User: What is the target, and where does the binder sit on it?
Target: MLNPLLFKALCEPMRVGLLARLTQMPQPATVSQIAACCPIDLSVVSRHLAVLRDCGILKAEKRGKEVFYSVRYNELAATLRAMAEAIEQCCPQEDSHERCCNA
Starting binder: MNVFEEIEELIEKLFEELEDIPEELLEKIYFLMVIYIILKARELALKMKKKGMSKEEEEYLFNKMMKLLKKLHRMYKKMVRKIRKKNN

The two are predicted to dock like this:
């Protein structure tokens, strides 16, 4: 199941970088903790993280006045599988050994 | 760390051979590669942490992942421009 918001979220190199950083640090993490590894304004980081949350890649949890983010790894894996299936629909090998390459 | 070199080679070969690809399919391939790189780097990081990963090793892994992601993005944008020029 391909989400158009996912494509828009991952087109921005900064959001890809924030996701990559979050996958490599302890989770859940605050905006400040994620931004500490970036020379980027906190408000900009917060907006990018919200976009990733809205497309379903991140889970946000408010604890008091802070927002904690974590990666939804099962959703990432499901997205990867869905994209692979979509590519196979362009050249589905299960219907024929050479149907994709068939003249 | 061989996995990053293999992925880099895949990126180069893939984009060399994509001249006639529809933009929509190229977009799907790009996002597949982005997610794949991130998940493989996460997988490697978890394996290395079991063996006692230093802070220097953590930074090296992240930098290698980011280098691949930046290269992939650059090549994707070049291909999108190429496709759009062909349609103009």
């Amino acid at each position: 199941m391909l989400n158009p918001l996912l494509f828009k979220a991952l087109c921005e190199p900064m959001r890809v970088g924030l996701l990559a950083r979050l996958t490599q640090m302890p989770q859940p993490a605050t905006v400040s903790q994620i931004a500490a590894c970036c020379p980027i304004d906190l408000s900009v980081v917060s907006r990018h993280l919200a976009v990733l949350r809205d497309c379903g890649i991140l889970k946000a949890e408010k604890r008091g006045k802070e927002v904690f983010y974590s990666v939804r790894y099962n959703e990432l894996a499901a997205t990867l599988r869905a994209m692979a299936e979509a590519i196979e629909q362009c050249c589905p090998q299960e219907d024929s050994h050479e149907r994709c390459c068939n003249a | 760390m061989n996995v990053f070199e293999e992925i880099e080679e895949l990126i180069e070969k893939l984009f060399e051979e994509l001249e006639d690809i529809p933009e929509e399919l190229l977009e799907k391939i790009y996002f597949l590669m982005v997610i794949y790189i991130i998940l493989k780097a996460r997988e490697l990081a978890l394996k290395m942490k079991k063996k006692g990963m230093s802070k220097e090793e953590e930074e090296y892994l992240f930098n290698k992942m980011m280098k691949l992601l930046k290269k992939l993005h650059r090549m994707y944008k070049k291909m999108v421009r190429k496709i759009r020029k062909k349609n103009n």

Model: The target is a bacterial winged helix-turn-helix transcriptional regulator. The site is largely helical and hydrophobic, including its Phe7, Leu10, Val16, Ala20, Leu80 and Met83, and the minibinder covers it with its second and third helices. Every structure and binding outcome here is a prediction; none is measured.

User: Is the Phe62Trp variant predicted to be the better binder?

Model: Yes, far better, and it becomes the best design so far. On the third helix, phenylalanine lies against the target's Ala20 and Arg21. Tryptophan keeps both and also reaches Gln24, so its broader ring probably covers this surface more fully.

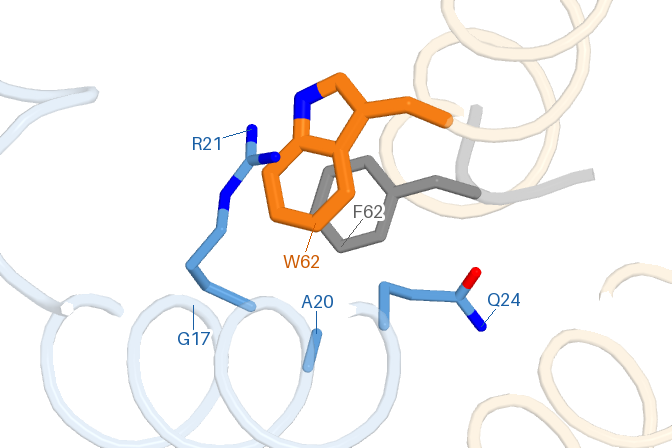
Phe62Trp near the target's Gly17, Ala20, Arg21 and Gln24, with the old side chain gray, the new one orange and target residues blue. Here and below, any dashes link polar atoms that lie close in one sampled model; the discussion ignores those that don't recur across predictions.

User: In what direction, if any, would Trp62Tyr move binding?

Model: Sharply downward, the predictions say. Tryptophan's hold on the target's Ala20, Arg21 and Gln24 gives way to a complex that cannot be modelled reliably. A smaller ring with a polar tip may fit poorly, so tryptophan stays.

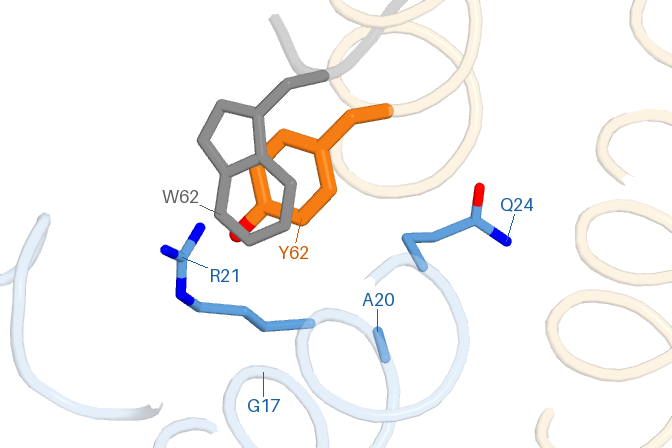
Trp62Tyr beside the target's Gly17, Ala20, Arg21 and Gln24.

User: Does Phe31Tyr outperform the best design so far?

Model: No, it is predicted to underperform badly. From the second helix, phenylalanine nestles among the target's Leu6, Phe7, Leu10, Thr79 and Met83. Tyrosine loses Leu6 and Thr79, perhaps because its hydroxyl is costly to bury in such oily surroundings.

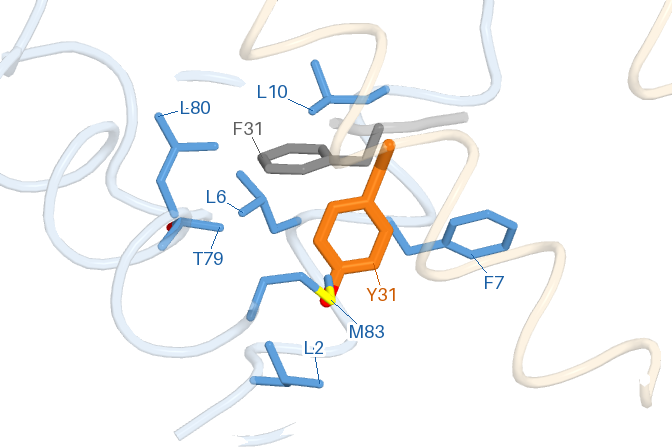
Phe31Tyr among the target's Leu6, Phe7, Leu10, Thr79 and Met83.

User: Is Ile38Tyr predicted to strengthen or weaken binding?

Model: To weaken it greatly. This second-helix isoleucine fits against the target's Leu19, Ala20 and Thr23, whereas the tyrosine variant has no dependable placement. The long ring is probably too bulky for the space.

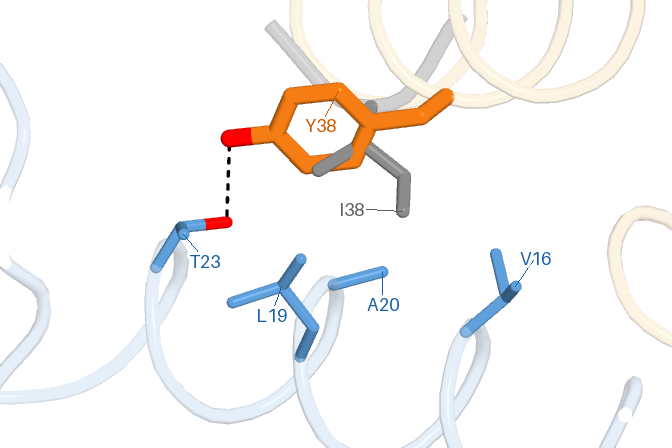
Ile38Tyr beside the target's Val16, Leu19, Ala20 and Thr23.

User: Following Leu69His, how does binding compare with the best design so far?

Model: It is predicted to be much worse. Leucine, on the third helix, touches the target's Val16. Histidine keeps that, adds Cys11, Glu12 and Pro13, and hydrogen-bonds to the Leu10 backbone. However, the binder moves, losing contacts with the target's Phe7 and a salt bridge from its own Glu27 to the target's Lys8. The local gains apparently cannot repay that disturbance.

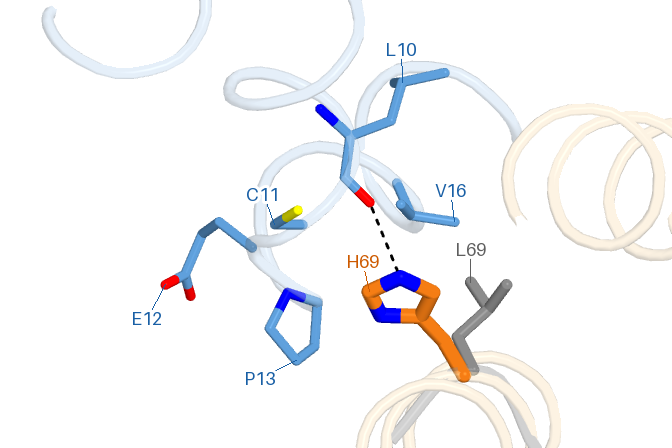
Leu69His near the target's Leu10, Pro13 and Val16, with the old binder laid onto the new pose.

User: Is Phe31Gln predicted to make a better binder?

Model: No, a far worse one. Phenylalanine's fit around the target's Leu10 and Met83 gives way to an uncertain binding arrangement. Together with the tyrosine result, this suggests that the pocket disfavors polar groups.

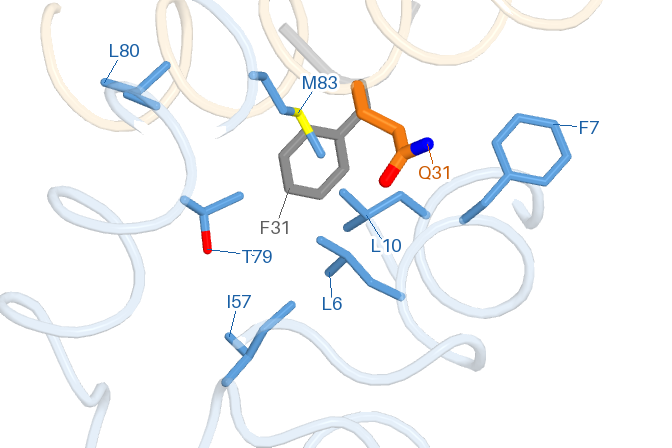
Phe31Gln among the target's Leu6, Phe7, Leu10 and Met83.

User: Which way, if any, would Arg42Leu move binding?

Model: Steeply downward in the predictions. This second-helix arginine hydrogen-bonds to the target's Tyr73 and the backbone of Thr23. Leucine's side chain can make neither bond, which may be why no convincing complex emerges.

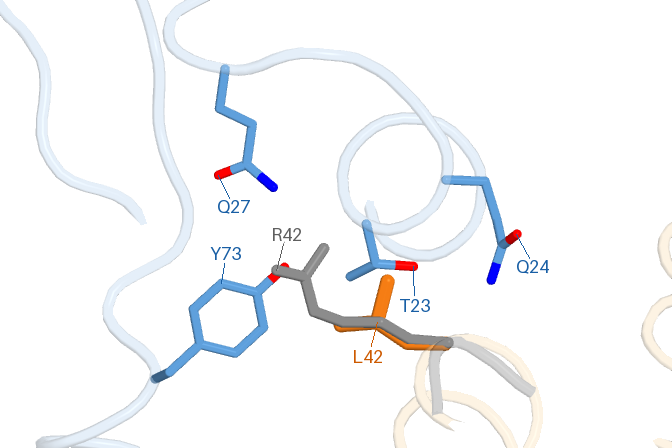
Arg42Leu near the target's Thr23 and Tyr73, with the variant laid onto the earlier pose.

User: Does Lys28Met outperform the best design so far?

Model: Yes, it is predicted to, and the substitution is carried forward. On the second helix, lysine touches the target's Phe7, while methionine meets Met83 instead. The binder resettles: its Tyr30 gains the target's Phe7 and Cys11, and its Phe31 trades Phe7 for Leu2, though the Glu27 salt bridge is lost. An uncharged, flexible chain plausibly suits this hydrophobic patch, but the rearrangement may contribute too.

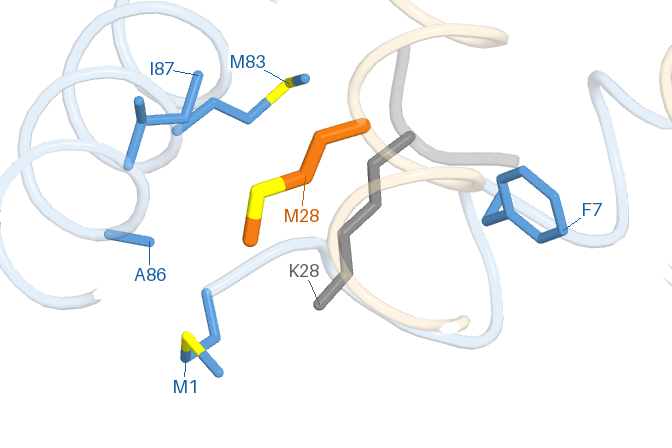
Lys28Met near the target's Phe7, Met83, Ala86 and Ile87.

User: Should Leu61Ile strengthen or weaken binding?

Model: It is predicted to weaken it. Either side chain only grazes the target's Gln24 from the third helix. The binder repositions, however, regaining the salt bridge while its Tyr30 loses the target's Phe7 and a hydrogen bond to the Leu10 backbone. Isoleucine branches close to the backbone, which may alter how the helix sits.

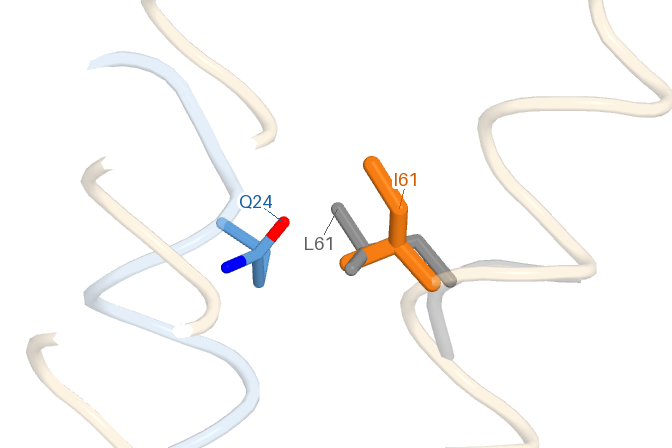
Leu61Ile near the target's Gln24, with the old binder laid onto the new pose.

User: After Glu57Asp, how does the binder compare with the best design so far?

Model: Its predicted binding is much worse. Neither residue keeps in touch with the target, yet the binder slides, and its Glu27 and Tyr30 leave the target's Phe7. Direct contacts do not explain this; aspartate's weaker taste for helices might unsettle the third helix.

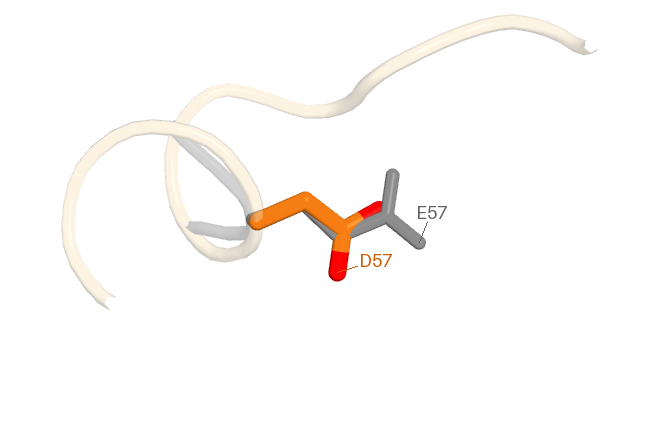
Glu57Asp, with the old binder laid onto the new pose and no target residue close enough to draw.

User: Is Met65Thr predicted to be the better binder?

Model: No, it is predicted to be comparable, so methionine stays. It rests on the target's Gly17 and Ala20, while the shorter threonine makes no lasting contact. That third-helix contact seems dispensable.

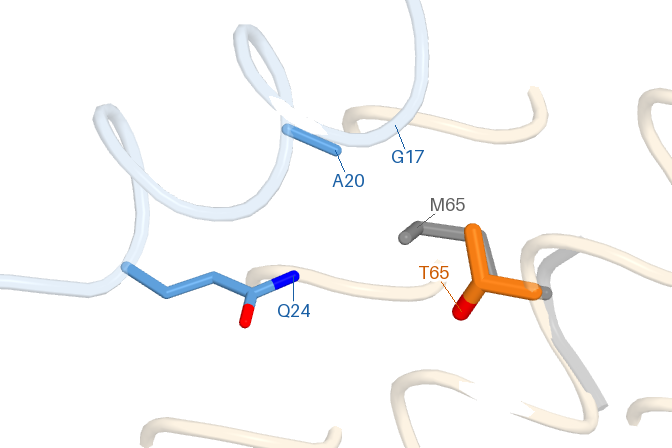
Met65Thr near the target's Gly17, Ala20 and Gln24.

User: In what direction, if any, would Glu56Lys shift binding?

Model: Predicted binding stays put, and glutamate is kept. Neither side chain engages the target from this third-helix position, which probably explains why reversing the charge matters so little.

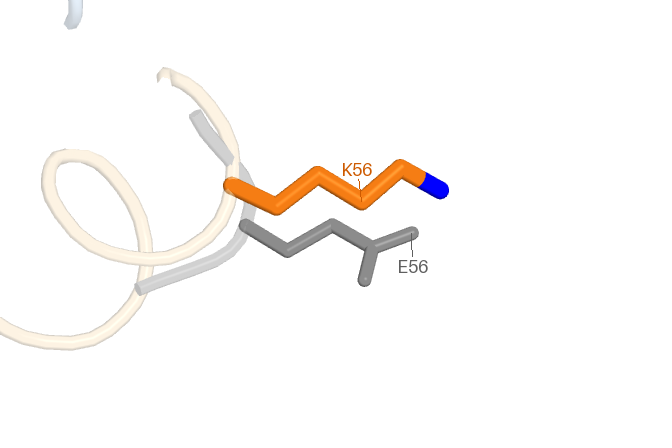
Glu56Lys, with no target residue close enough to draw.

User: Does Lys70Val outperform the best design so far?

Model: No, it is predicted to fall far short. Lysine leans on the target's Pro13 from the third helix. Valine loses that contact, and the binder's Tyr30 parts from the target's Phe7. Valine may be too short, and it is also a poorer helix former.

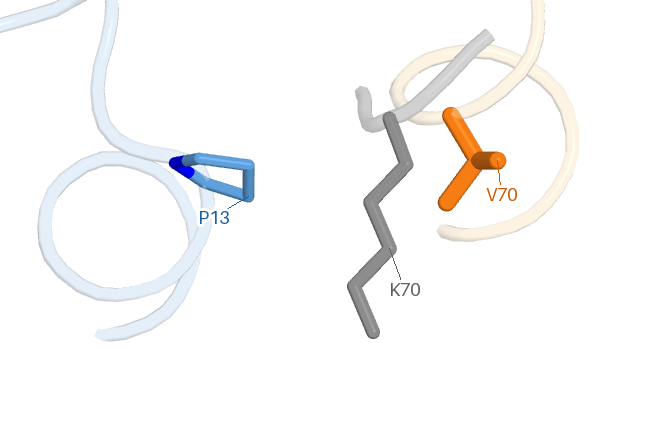
Lys70Val beside the target's Pro13.

User: Is Leu32Met expected to strengthen or weaken binding?

Model: To weaken it considerably. This second-helix leucine touches the target's Met83, and methionine adds Leu80. Elsewhere, though, the binder's Tyr30 and Ile38 lose the target's Phe7 and Val16, respectively. The longer chain may nudge the helix out of its best fit, although the contacts leave the size of the drop unexplained.

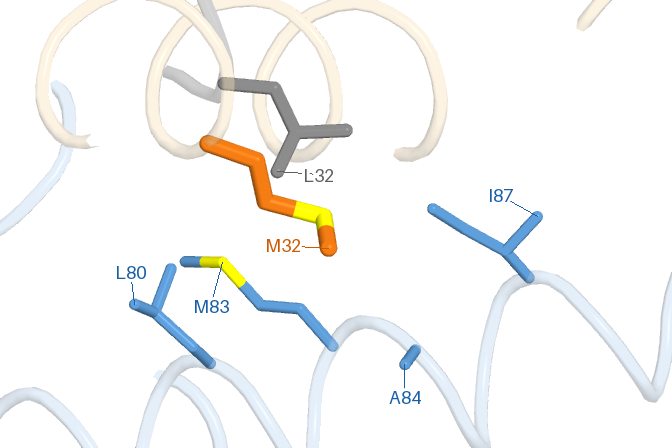
Leu32Met near the target's Leu80, Met83, Ala84 and Ile87.

User: With Arg42Ile, how does binding compare with the best design so far?

Model: It is predicted to be far worse. Arginine now lies along the target's Thr23 and Gln24, still bonded to the Thr23 backbone. Isoleucine, like leucine, leaves the complex poorly defined, suggesting that reach and hydrogen bonding matter here.

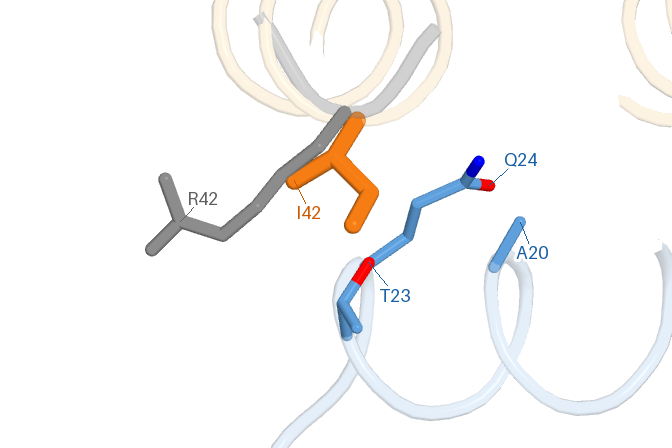
Arg42Ile near the target's Ala20, Thr23 and Gln24, with the variant laid onto the earlier pose.

User: Is the Lys49Asn variant predicted to bind better?

Model: No, about the same, so lysine remains. From the second helix it hydrogen-bonds to the target's Gln24 backbone but also sits near the positive Arg21. Asparagine gives up both the bond and the repulsion, which may cancel out.

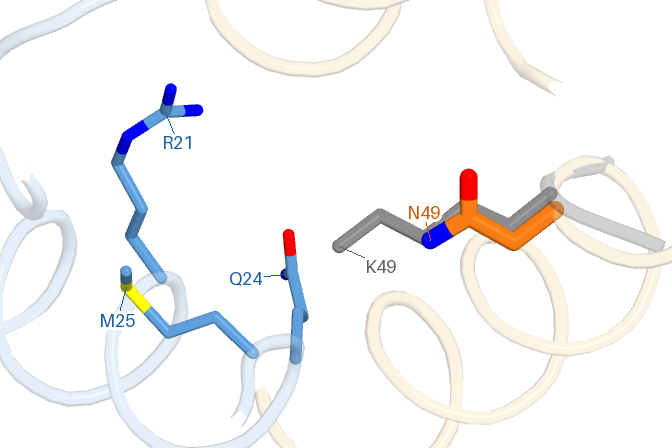
Lys49Asn near the target's Arg21, Gln24 and Met25.

User: Which design is best overall?

Model: The one carrying Lys28Met/Phe62Trp, which has a confidently modelled interface and is predicted to bind far better than the start.
Final binder: MNVFEEIEELIEKLFEELEDIPEELLEMIYFLMVIYIILKARELALKMKKKGMSKEEEEYLWNKMMKLLKKLHRMYKKMVRKIRKKNN

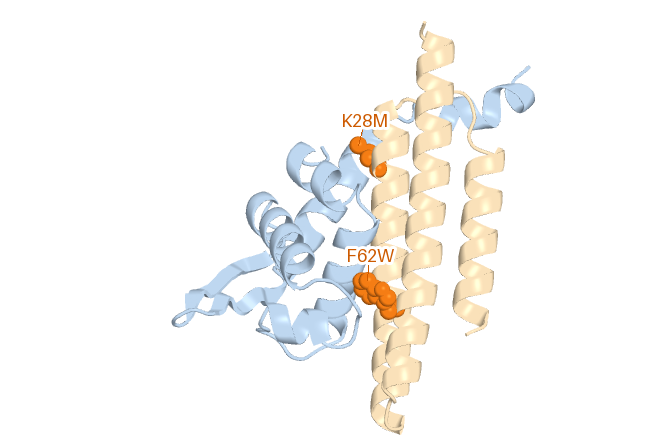
The final complex, with the target pale blue, the binder pale orange and side chains that differ from the start as orange spheres.

User: What does this target want from a binder?

Model: The predictions favor a hydrophobic second-helix face with a polar anchor. On the binder, that means Phe31 among the target's Leu6, Leu10 and Met83, with Met28 and Leu32 also against Met83. A compact Ile38 sits by the target's Val16, Leu19 and Ala20, and the binder's Arg42 bonds to the target's Thr23 backbone.

On the third helix, they favor tryptophan at 62, which in the final model has moved to lie among the target's Met14, Gly17, Leu18, Cys38 and Ile40. The binder's Leu69 and long Lys70 cover the target's Pro13. Binder positions 49, 56 and 65 each tolerate the substitution tried.

The predictions argue against polar groups at 31, tyrosine at 38 or 62, histidine at 69, valine at 70 and short hydrophobic chains at 42. Even mild substitutions at 32, 57 and 61 lower predicted binding, so neither chemical similarity nor an extra contact guarantees a good fit.